# Interface edits in a minibinder against a Hydrogenobaculum rhodanese domain protein

The target is a rhodanese domain protein from an unclassified Hydrogenobaculum.

Target sequence: MSLPSEENICFDKVPSVSAEEAKTLLEKNKDYVLLDVRTKMEYDKWRIEGAKLYSLDTLMKTYKELDKSKKYLIICLSGGRSACATYALRQLGFEAFNIRGGMLEWPYETIGSFDDL

Starting binder sequence: NEEDEGSEEGRRRRQRIALIIIRIMLILREIEDILEELNEGGDEEIEEMIRRVDRIWNILNRRFMSLV

The predicted pose of the binder on its target:
Amino acid sequence: MSLPSEENICFDKVPSVSAEEAKTLLEKNKDYVLLDVRTKMEYDKWRIEGAKLYSLDTLMKTYKELDKSKKYLIICLSGGRSACATYALRQLGFEAFNIRGGMLEWPYETIGSFDDL
Amino acid sequence: NEEDEGSEEGRRRRQRIALIIIRIMLILREIEDILEELNEGGDEEIEEMIRRVDRIWNILNRRFMSLV
Repeated sequence: MSLPSEENICFDKVPSVSAEEAKTLLEKNKDYVLLDVRTKMEYDKWRIEGAKLYSLDTLMKTYKELDKSKKYLIICLSGGRSACATYALRQLGFEAFNIRGGMLEWPYETIGSFDDL
Repeated sequence: NEEDEGSEEGRRRRQRIALIIIRIMLILREIEDILEELNEGGDEEIEEMIRRVDRIWNILNRRFMSLV
């Protein structure tokens, strides 16, 4: 079986979940961890409670802090940065999923708001 | 409509390039880890190699962040 033919080189094809799926997983299963890969400024002003900040620009150094037994749900502002983060984490052996639509399409409670950016 | 396709093609090209850069950056991190293991006694030549690898990593990271 050729594994190279199954590699996802297109960001649009990274494993992903909806905001609803993500919220359900986080509520029902403590093995899921929410990672926010936006900048510290974005995170400080507007975030989902409980999300851990792992900014994309340093993620390929800070990933060593992450626990490979956990499952990661990755969010950014609109889904682009988090797709890249999801790809990188999966190359490193982590179970990771992109949250489609990012913070902009997140319909649940947050600390702060888009207007605070 | 061809301008829309060109814009979409431009986005896909930037994403493919970003993907390649990610792979290279991860390889550089592995090289840096190996060099750090070799440098138990603070060998200056090895330390200079580590600095050069880190400089390349930072250049690539800036390029990567400009694409995403």

All structures and binding outcomes described here come from computation, not from experimental measurement.

## 1. Positions 15 and 33

The first variant has tryptophan in place of Gln15, which grazes target Phe11 and Asp12, and glutamine in place of Asp33, which forms a salt bridge with target Lys64. It is predicted to bind much more weakly than the starting design, which remains the current lead. No reliable complex emerges, possibly because neutral glutamine cannot keep the charge pair.

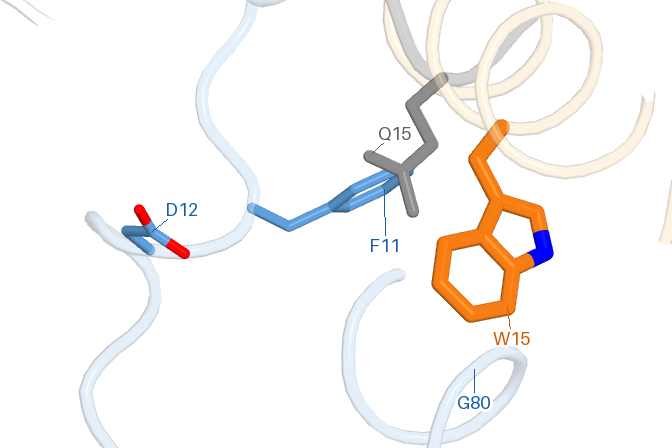
Tryptophan (orange) in place of binder Gln15 (gray), with target Phe11, Asp12 and Gly80 (blue). Dashes in these pictures mark polar contacts in a single prediction; a bond that most other predictions lack is treated as absent in the text.

## 2. Positions 22 and 33

Methionine in place of Ile22, which rests against target Met60, Tyr87 and Ala88, accompanies tyrosine in place of the salt-bridging Asp33. The pair is computed to be strongly unfavorable. The binder's placement is uncertain; the lost charge or methionine's longer, more flexible chain could be responsible.

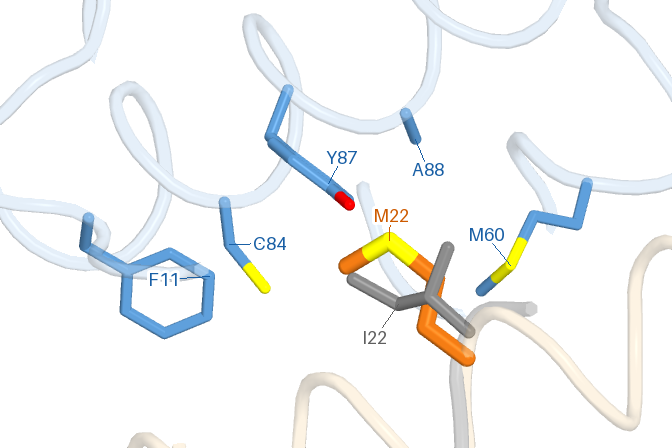
Methionine in place of binder Ile22, with target Met60, Cys84, Tyr87 and Ala88.

## 3. Positions 15 and 61

This variant carries glutamate in place of the lightly engaged Gln15 and threonine in place of Asn61, which hydrogen-bonds to the backbone of target Asp57. These edits are predicted to impair binding severely, leaving no dependable structure. Glutamate may repel target Asp12, and threonine may be too short for the hydrogen bond.

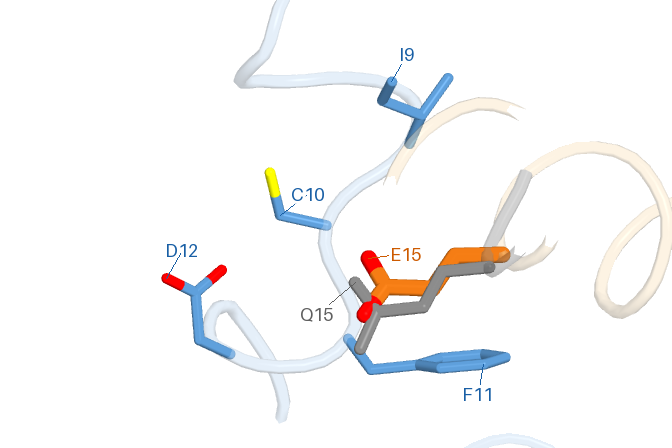
Glutamate in place of binder Gln15, with target Ile9 through Asp12.

## 4. Positions 25 and 64

Lysine goes in place of Met25, which touches target Met60, and aspartate in place of Phe64, which covers target Leu56, Met60 and Cys84. The variant is predicted to bind far more weakly. It has no well-defined binding mode, plausibly because both edits bring charge to a nonpolar patch.

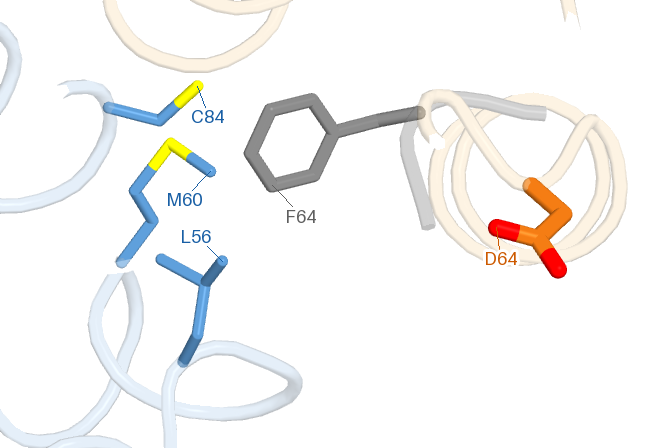
Aspartate in place of binder Phe64, overlaid on the earlier pose with target Leu56, Met60 and Cys84.

## 5. Positions 61 and 64

Phenylalanine in place of Asn61, the hydrogen-bond partner of target Asp57, joins leucine in place of Phe64, which lies on target Leu56, Met60 and Cys84. The variant is predicted to bind much more tightly and becomes the current lead, carrying both edits forward.

Binder Phe61 lies against target Leu56 and Asp57, which binder Met65 releases, while Leu64 only skims target Leu56 and Cys84. On the binder's first helix, Gln15 gains contact with target Cys10 and a hydrogen bond to the backbone of target Phe11. Binder Leu26 reaches target Ala88, and binder Arg29 is no longer near the like charge of target Lys64. Moving the aromatic ring one helical turn may let both helices settle better, although neither edit is tested alone.

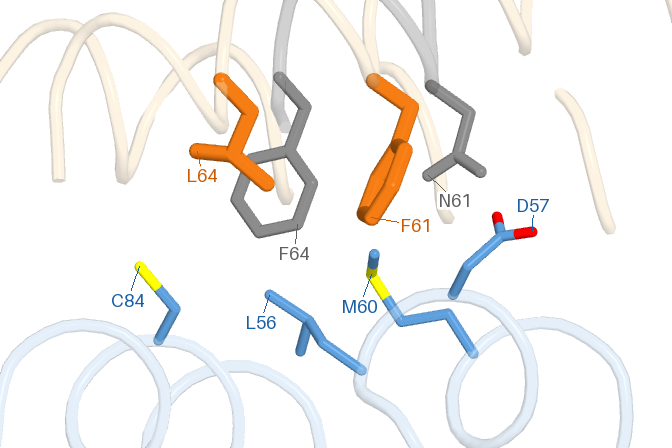
Phenylalanine in place of binder Asn61 and leucine in place of Phe64, with target Leu56, Asp57, Met60 and Cys84.

## 6. Positions 11 and 64

The edits are lysine in place of Arg11, which pairs with target Asp12, and phenylalanine in place of Leu64, which skims target Leu56 and Cys84. Against the current lead, they are computed to be highly unfavorable. The complex is unresolved, but the restored ring may crowd binder Phe61.

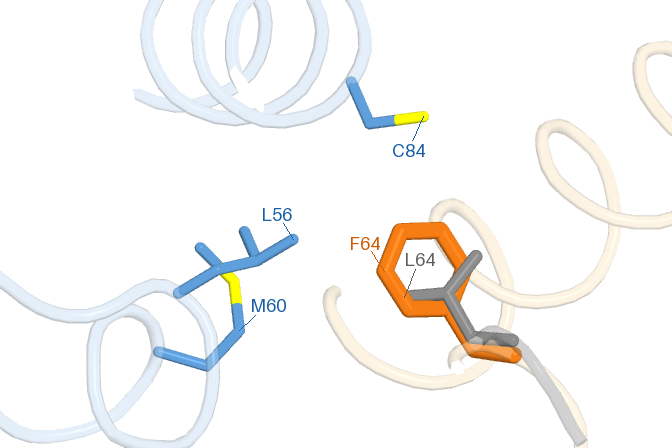
Phenylalanine in place of binder Leu64, with target Leu56, Met60 and Cys84.

## 7. Positions 22 and 33

Tyrosine in place of Ile22, now seated on target Cys84, Tyr87 and Ala88, comes with glutamate in place of Asp33, the partner of target Lys64. This variant is predicted to bind much more weakly. It finds no convincing fit, perhaps because tyrosine is too bulky to sit against the target helix.

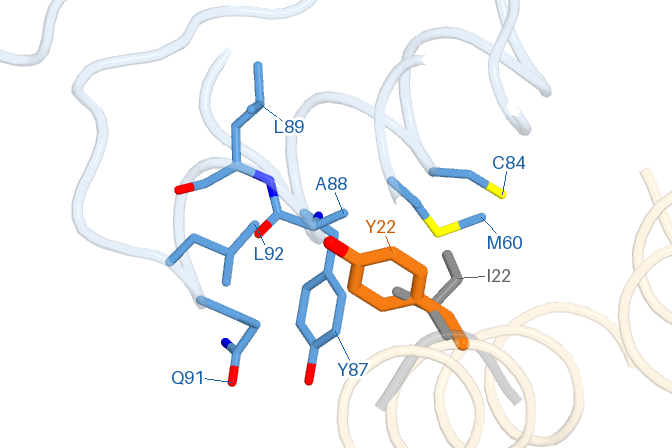
Tyrosine in place of binder Ile22, overlaid on the earlier pose with target Cys84, Tyr87 and Ala88.

## 8. Positions 26 and 29

Methionine stands in place of Leu26, which nestles among target Met60, Ala88, Gln91 and Leu92, and glutamate in place of Arg29, which lies along target Lys61. Together they are predicted to impair binding greatly. No trustworthy interface forms, although glutamate might be expected to attract lysine; losing leucine's branched shape may outweigh any such gain.

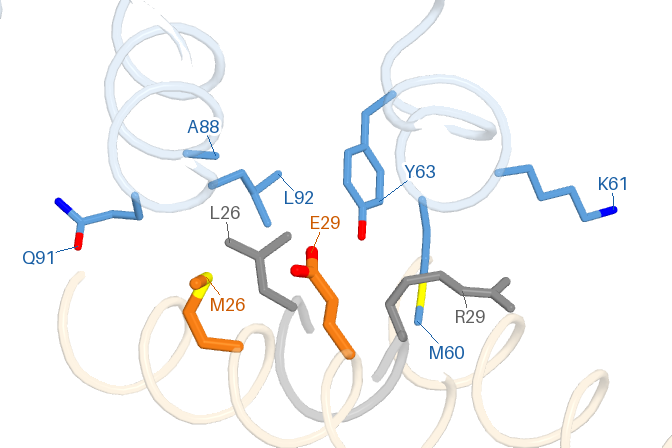
Methionine in place of binder Leu26 and glutamate in place of Arg29, with target Met60, Lys61, Gln91 and Leu92.

## 9. Positions 19 and 65

This variant has isoleucine in place of Leu19, which contacts target Ile9, Cys10, Phe11 and Tyr87, and glutamine in place of Met65, which touches target Arg81. It is predicted to bind more weakly. Binder Ile19 loses target Cys10, Gln65 makes no lasting contact, and binder Leu26 and Val68 release target Ala88 and Phe11, respectively. New contacts elsewhere, including binder Arg16 with target Glu6, apparently do not compensate.

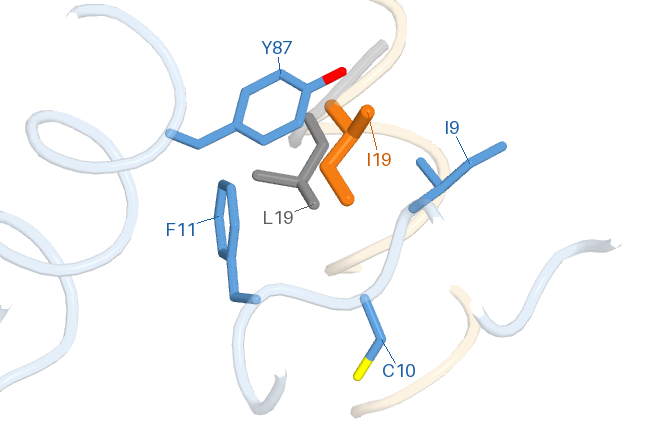
Isoleucine in place of binder Leu19, with target Ile9, Cys10, Phe11 and Tyr87.

## 10. Positions 23 and 68

Tyrosine in place of Arg23, which leans on target Tyr87, is paired with threonine in place of Val68, which meets target Phe11. The combination is computed to be very unfavorable. With no credible complex, the contacts cannot explain why.

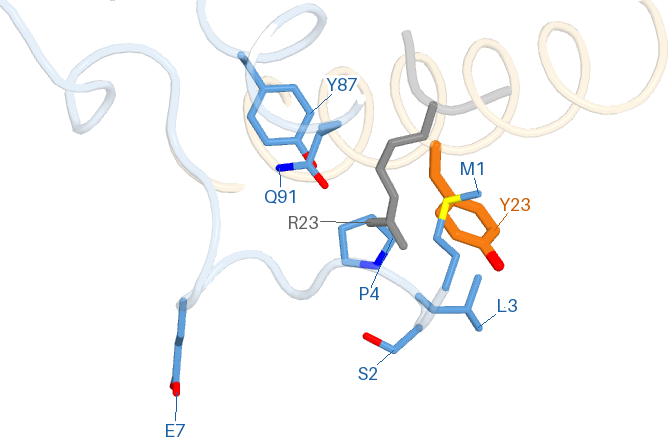
Tyrosine in place of binder Arg23, with target Pro4, Glu7, Tyr87 and Gln91.

## 11. Positions 29 and 68

Lysine in place of Arg29 and glycine in place of Val68 alter the residues touching target Lys61 and Phe11, respectively. The variant is predicted to bind far more weakly and cannot be placed reliably. Lysine keeps the charge, so the cost may lie in losing arginine's shape or valine's nonpolar surface.

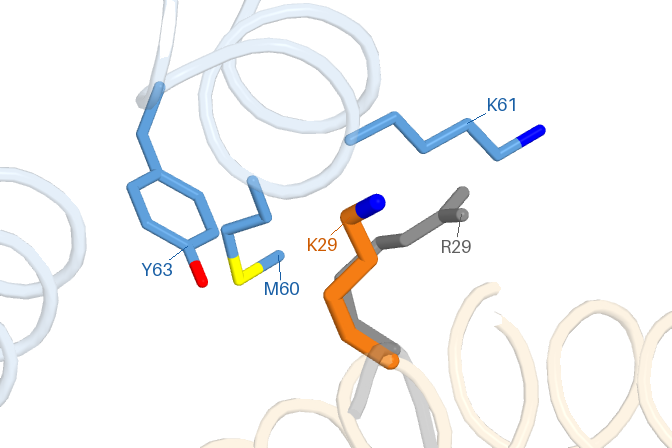
Lysine in place of binder Arg29, overlaid on the earlier pose with target Met60, Lys61 and Tyr63.

## 12. Positions 19 and 29

Valine appears in place of both Leu19, which spans target Ile9, Cys10, Phe11 and Tyr87, and Arg29, which contacts target Lys61. The edits are predicted to impair binding. Binder Val19 keeps only target Phe11 and Tyr87, and Val29 touches target Met60. Binder Arg23 trades packing for a hydrogen bond to target Tyr87, while binder Trp57 loses one to target Asp57. Valine probably lacks the reach of the residues it replaces.

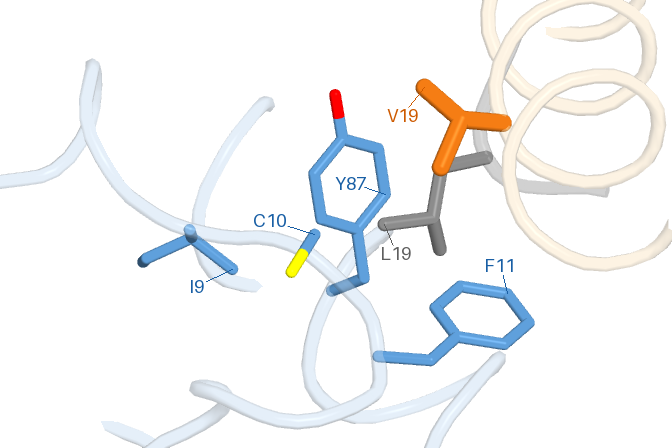
Valine in place of binder Leu19, with target Ile9, Cys10, Phe11 and Tyr87.

## 13. Positions 26 and 29

Arginine in place of Leu26, amid target Met60, Ala88, Gln91 and Leu92, accompanies lysine in place of Arg29, beside target Lys61. This pairing is computed to be strongly unfavorable. The bound arrangement is uncertain, but burying a charge in a largely nonpolar pocket is likely costly.

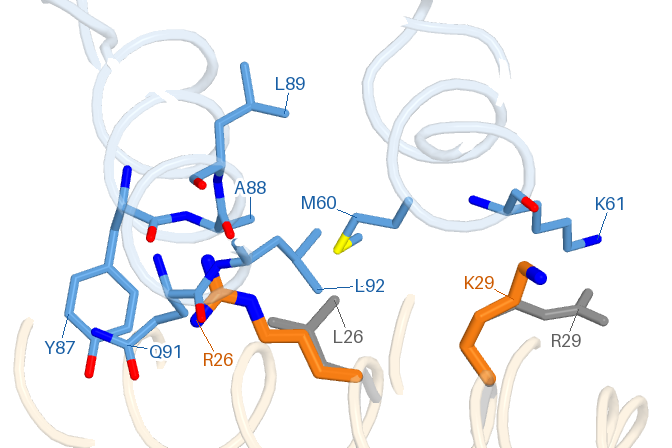
Arginine in place of binder Leu26 and lysine in place of Arg29, overlaid on the earlier pose with target Met60, Lys61, Ala88 and Leu92.

## 14. Positions 26 and 33

Here methionine goes in place of Leu26, in that same pocket, and glutamate in place of Asp33, opposite target Lys64. The variant is predicted to bind much more weakly, with no settled orientation. Both edits conserve chemical character, suggesting that shape or length matters at one or both sites.

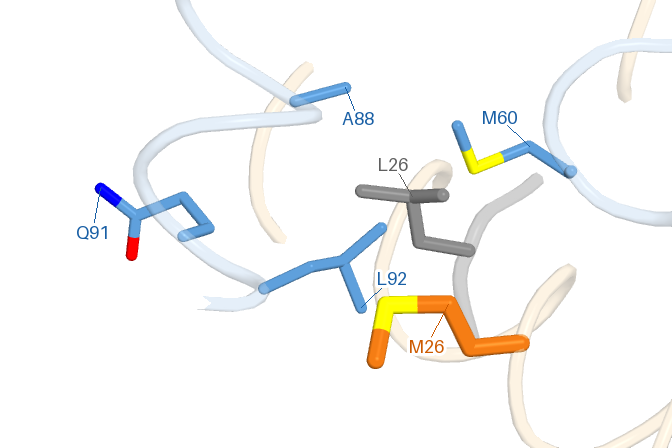
Methionine in place of binder Leu26, with target Met60, Ala88, Gln91 and Leu92.

## 15. Positions 22 and 68

Leucine in place of Ile22, which faces target Cys84, Tyr87 and Ala88, is combined with alanine in place of Val68, next to target Phe11. The edits are predicted to impair binding sharply, and no clear interface remains. Leucine branches farther from the backbone and may fit poorly, while alanine offers less nonpolar surface.

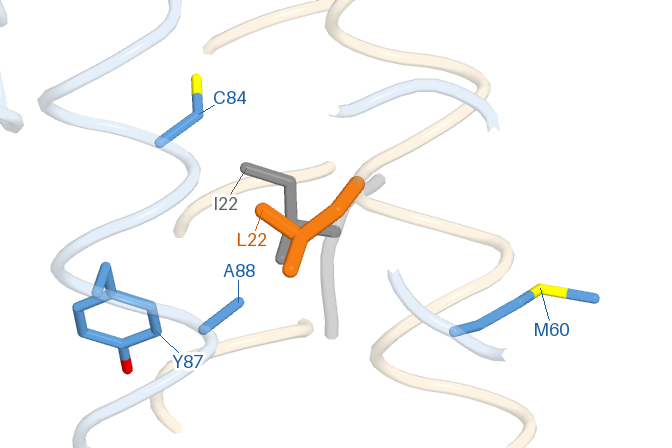
Leucine in place of binder Ile22, with target Met60, Cys84, Tyr87 and Ala88.

## 16. Positions 29 and 64

Isoleucine stands in place of both Arg29, on target Lys61, and Leu64, which brushes target Leu56 and Cys84. The result is computed to be highly unfavorable. No dependable contacts are available to explain it, though isoleucine generally suits helices less well than either original residue.

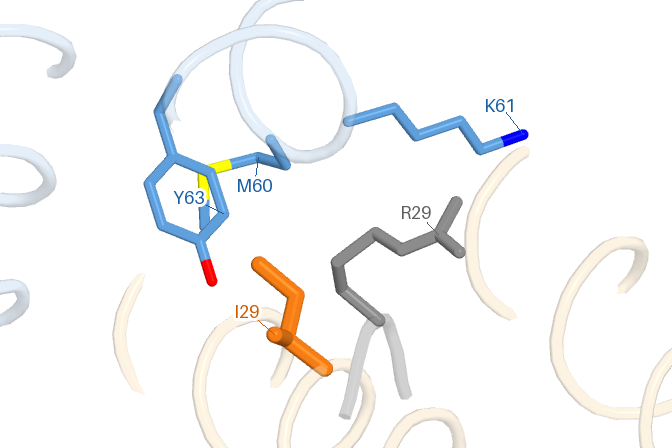
Isoleucine in place of binder Arg29, with target Met60, Lys61 and Tyr63.

## 17. Positions 22 and 64

This variant has phenylalanine in place of Ile22, against target Cys84, Tyr87 and Ala88, and valine in place of the lightly engaged Leu64. It is predicted to bind far more weakly. The complex is poorly defined; as with tyrosine, a ring at binder position 22 may be too large.

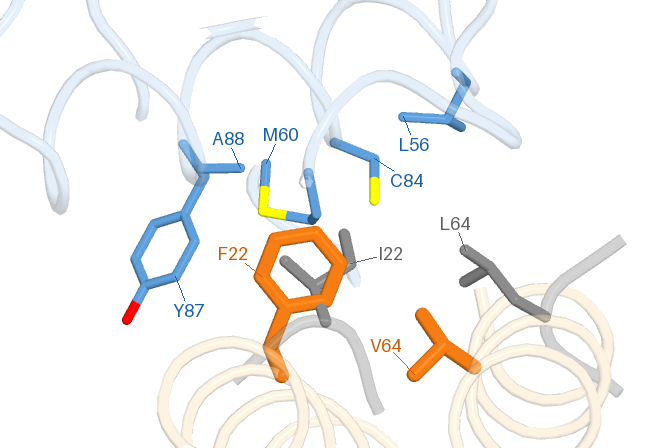
Phenylalanine in place of binder Ile22 and valine in place of Leu64, with target Leu56, Met60, Cys84, Tyr87 and Ala88.

## 18. Positions 11 and 22

Glutamine in place of Arg11, the salt-bridge partner of target Asp12, comes with valine in place of Ile22, on target Cys84, Tyr87 and Ala88. The pair is predicted to improve binding, and this variant becomes the current lead. Binder Gln11 has no persistent target contact, Val22 keeps isoleucine's partners, and Leu19 gains target Cys84. Valine's smaller, similarly branched side chain may allow a closer approach, though the edits' effects cannot be separated.

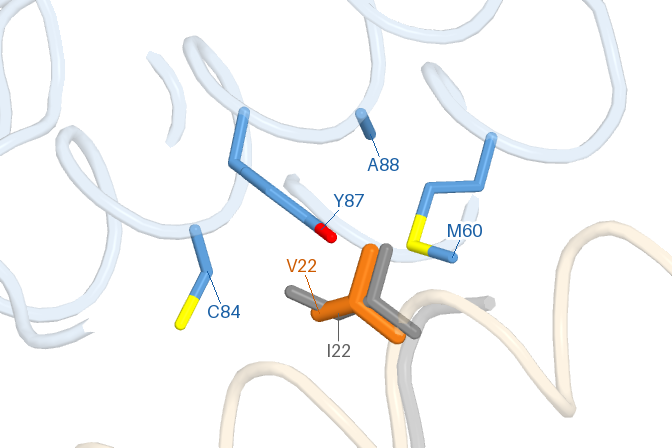
Valine in place of binder Ile22, with target Met60, Cys84, Tyr87 and Ala88.

## Final design and target preferences

Variant 18 is the best design overall. It differs from the start by Gln11, Val22, Phe61 and Leu64, and is predicted to bind much more tightly.

Final binder sequence: NEEDEGSEEGQRRRQRIALIIVRIMLILREIEDILEELNEGGDEEIEEMIRRVDRIWNILFRRLMSLV

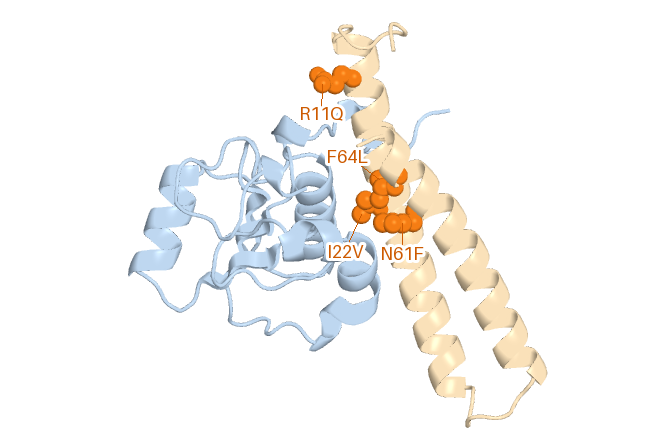
The final complex, with the target pale blue, the binder pale orange and side chains that differ from the start as orange spheres.

The predictions favor a closely fitted nonpolar face on the binder's first helix. Leucine at 19 links target Ile9, Cys10 and Phe11 to Cys84 and Tyr87, a small beta-branched residue at 22 sits against target Ala88, and leucine at 26 fits between target Met60 and Leu92. On the second helix they favor phenylalanine at 61, over target Leu56, together with leucine at 64. Binder Met25 and Trp57 cover target Met60, while binder Met65 and Val68 meet target Arg81. Around this core, the preferred design keeps Arg29 against target Lys61, a hydrogen bond from Gln15 to target Phe11, and salt bridges from Asp33 and Asp54 to target Lys64 and Lys61, respectively.

Because every variant has two edits, single-position preferences remain inferences. With that caution, the predictions argue against rings or longer side chains at binder position 22, charge in the nonpolar core, beta-branched residues at 19, phenylalanine at both 61 and 64, and even conservative replacements of Leu26, Arg29, Asp33 or Val68.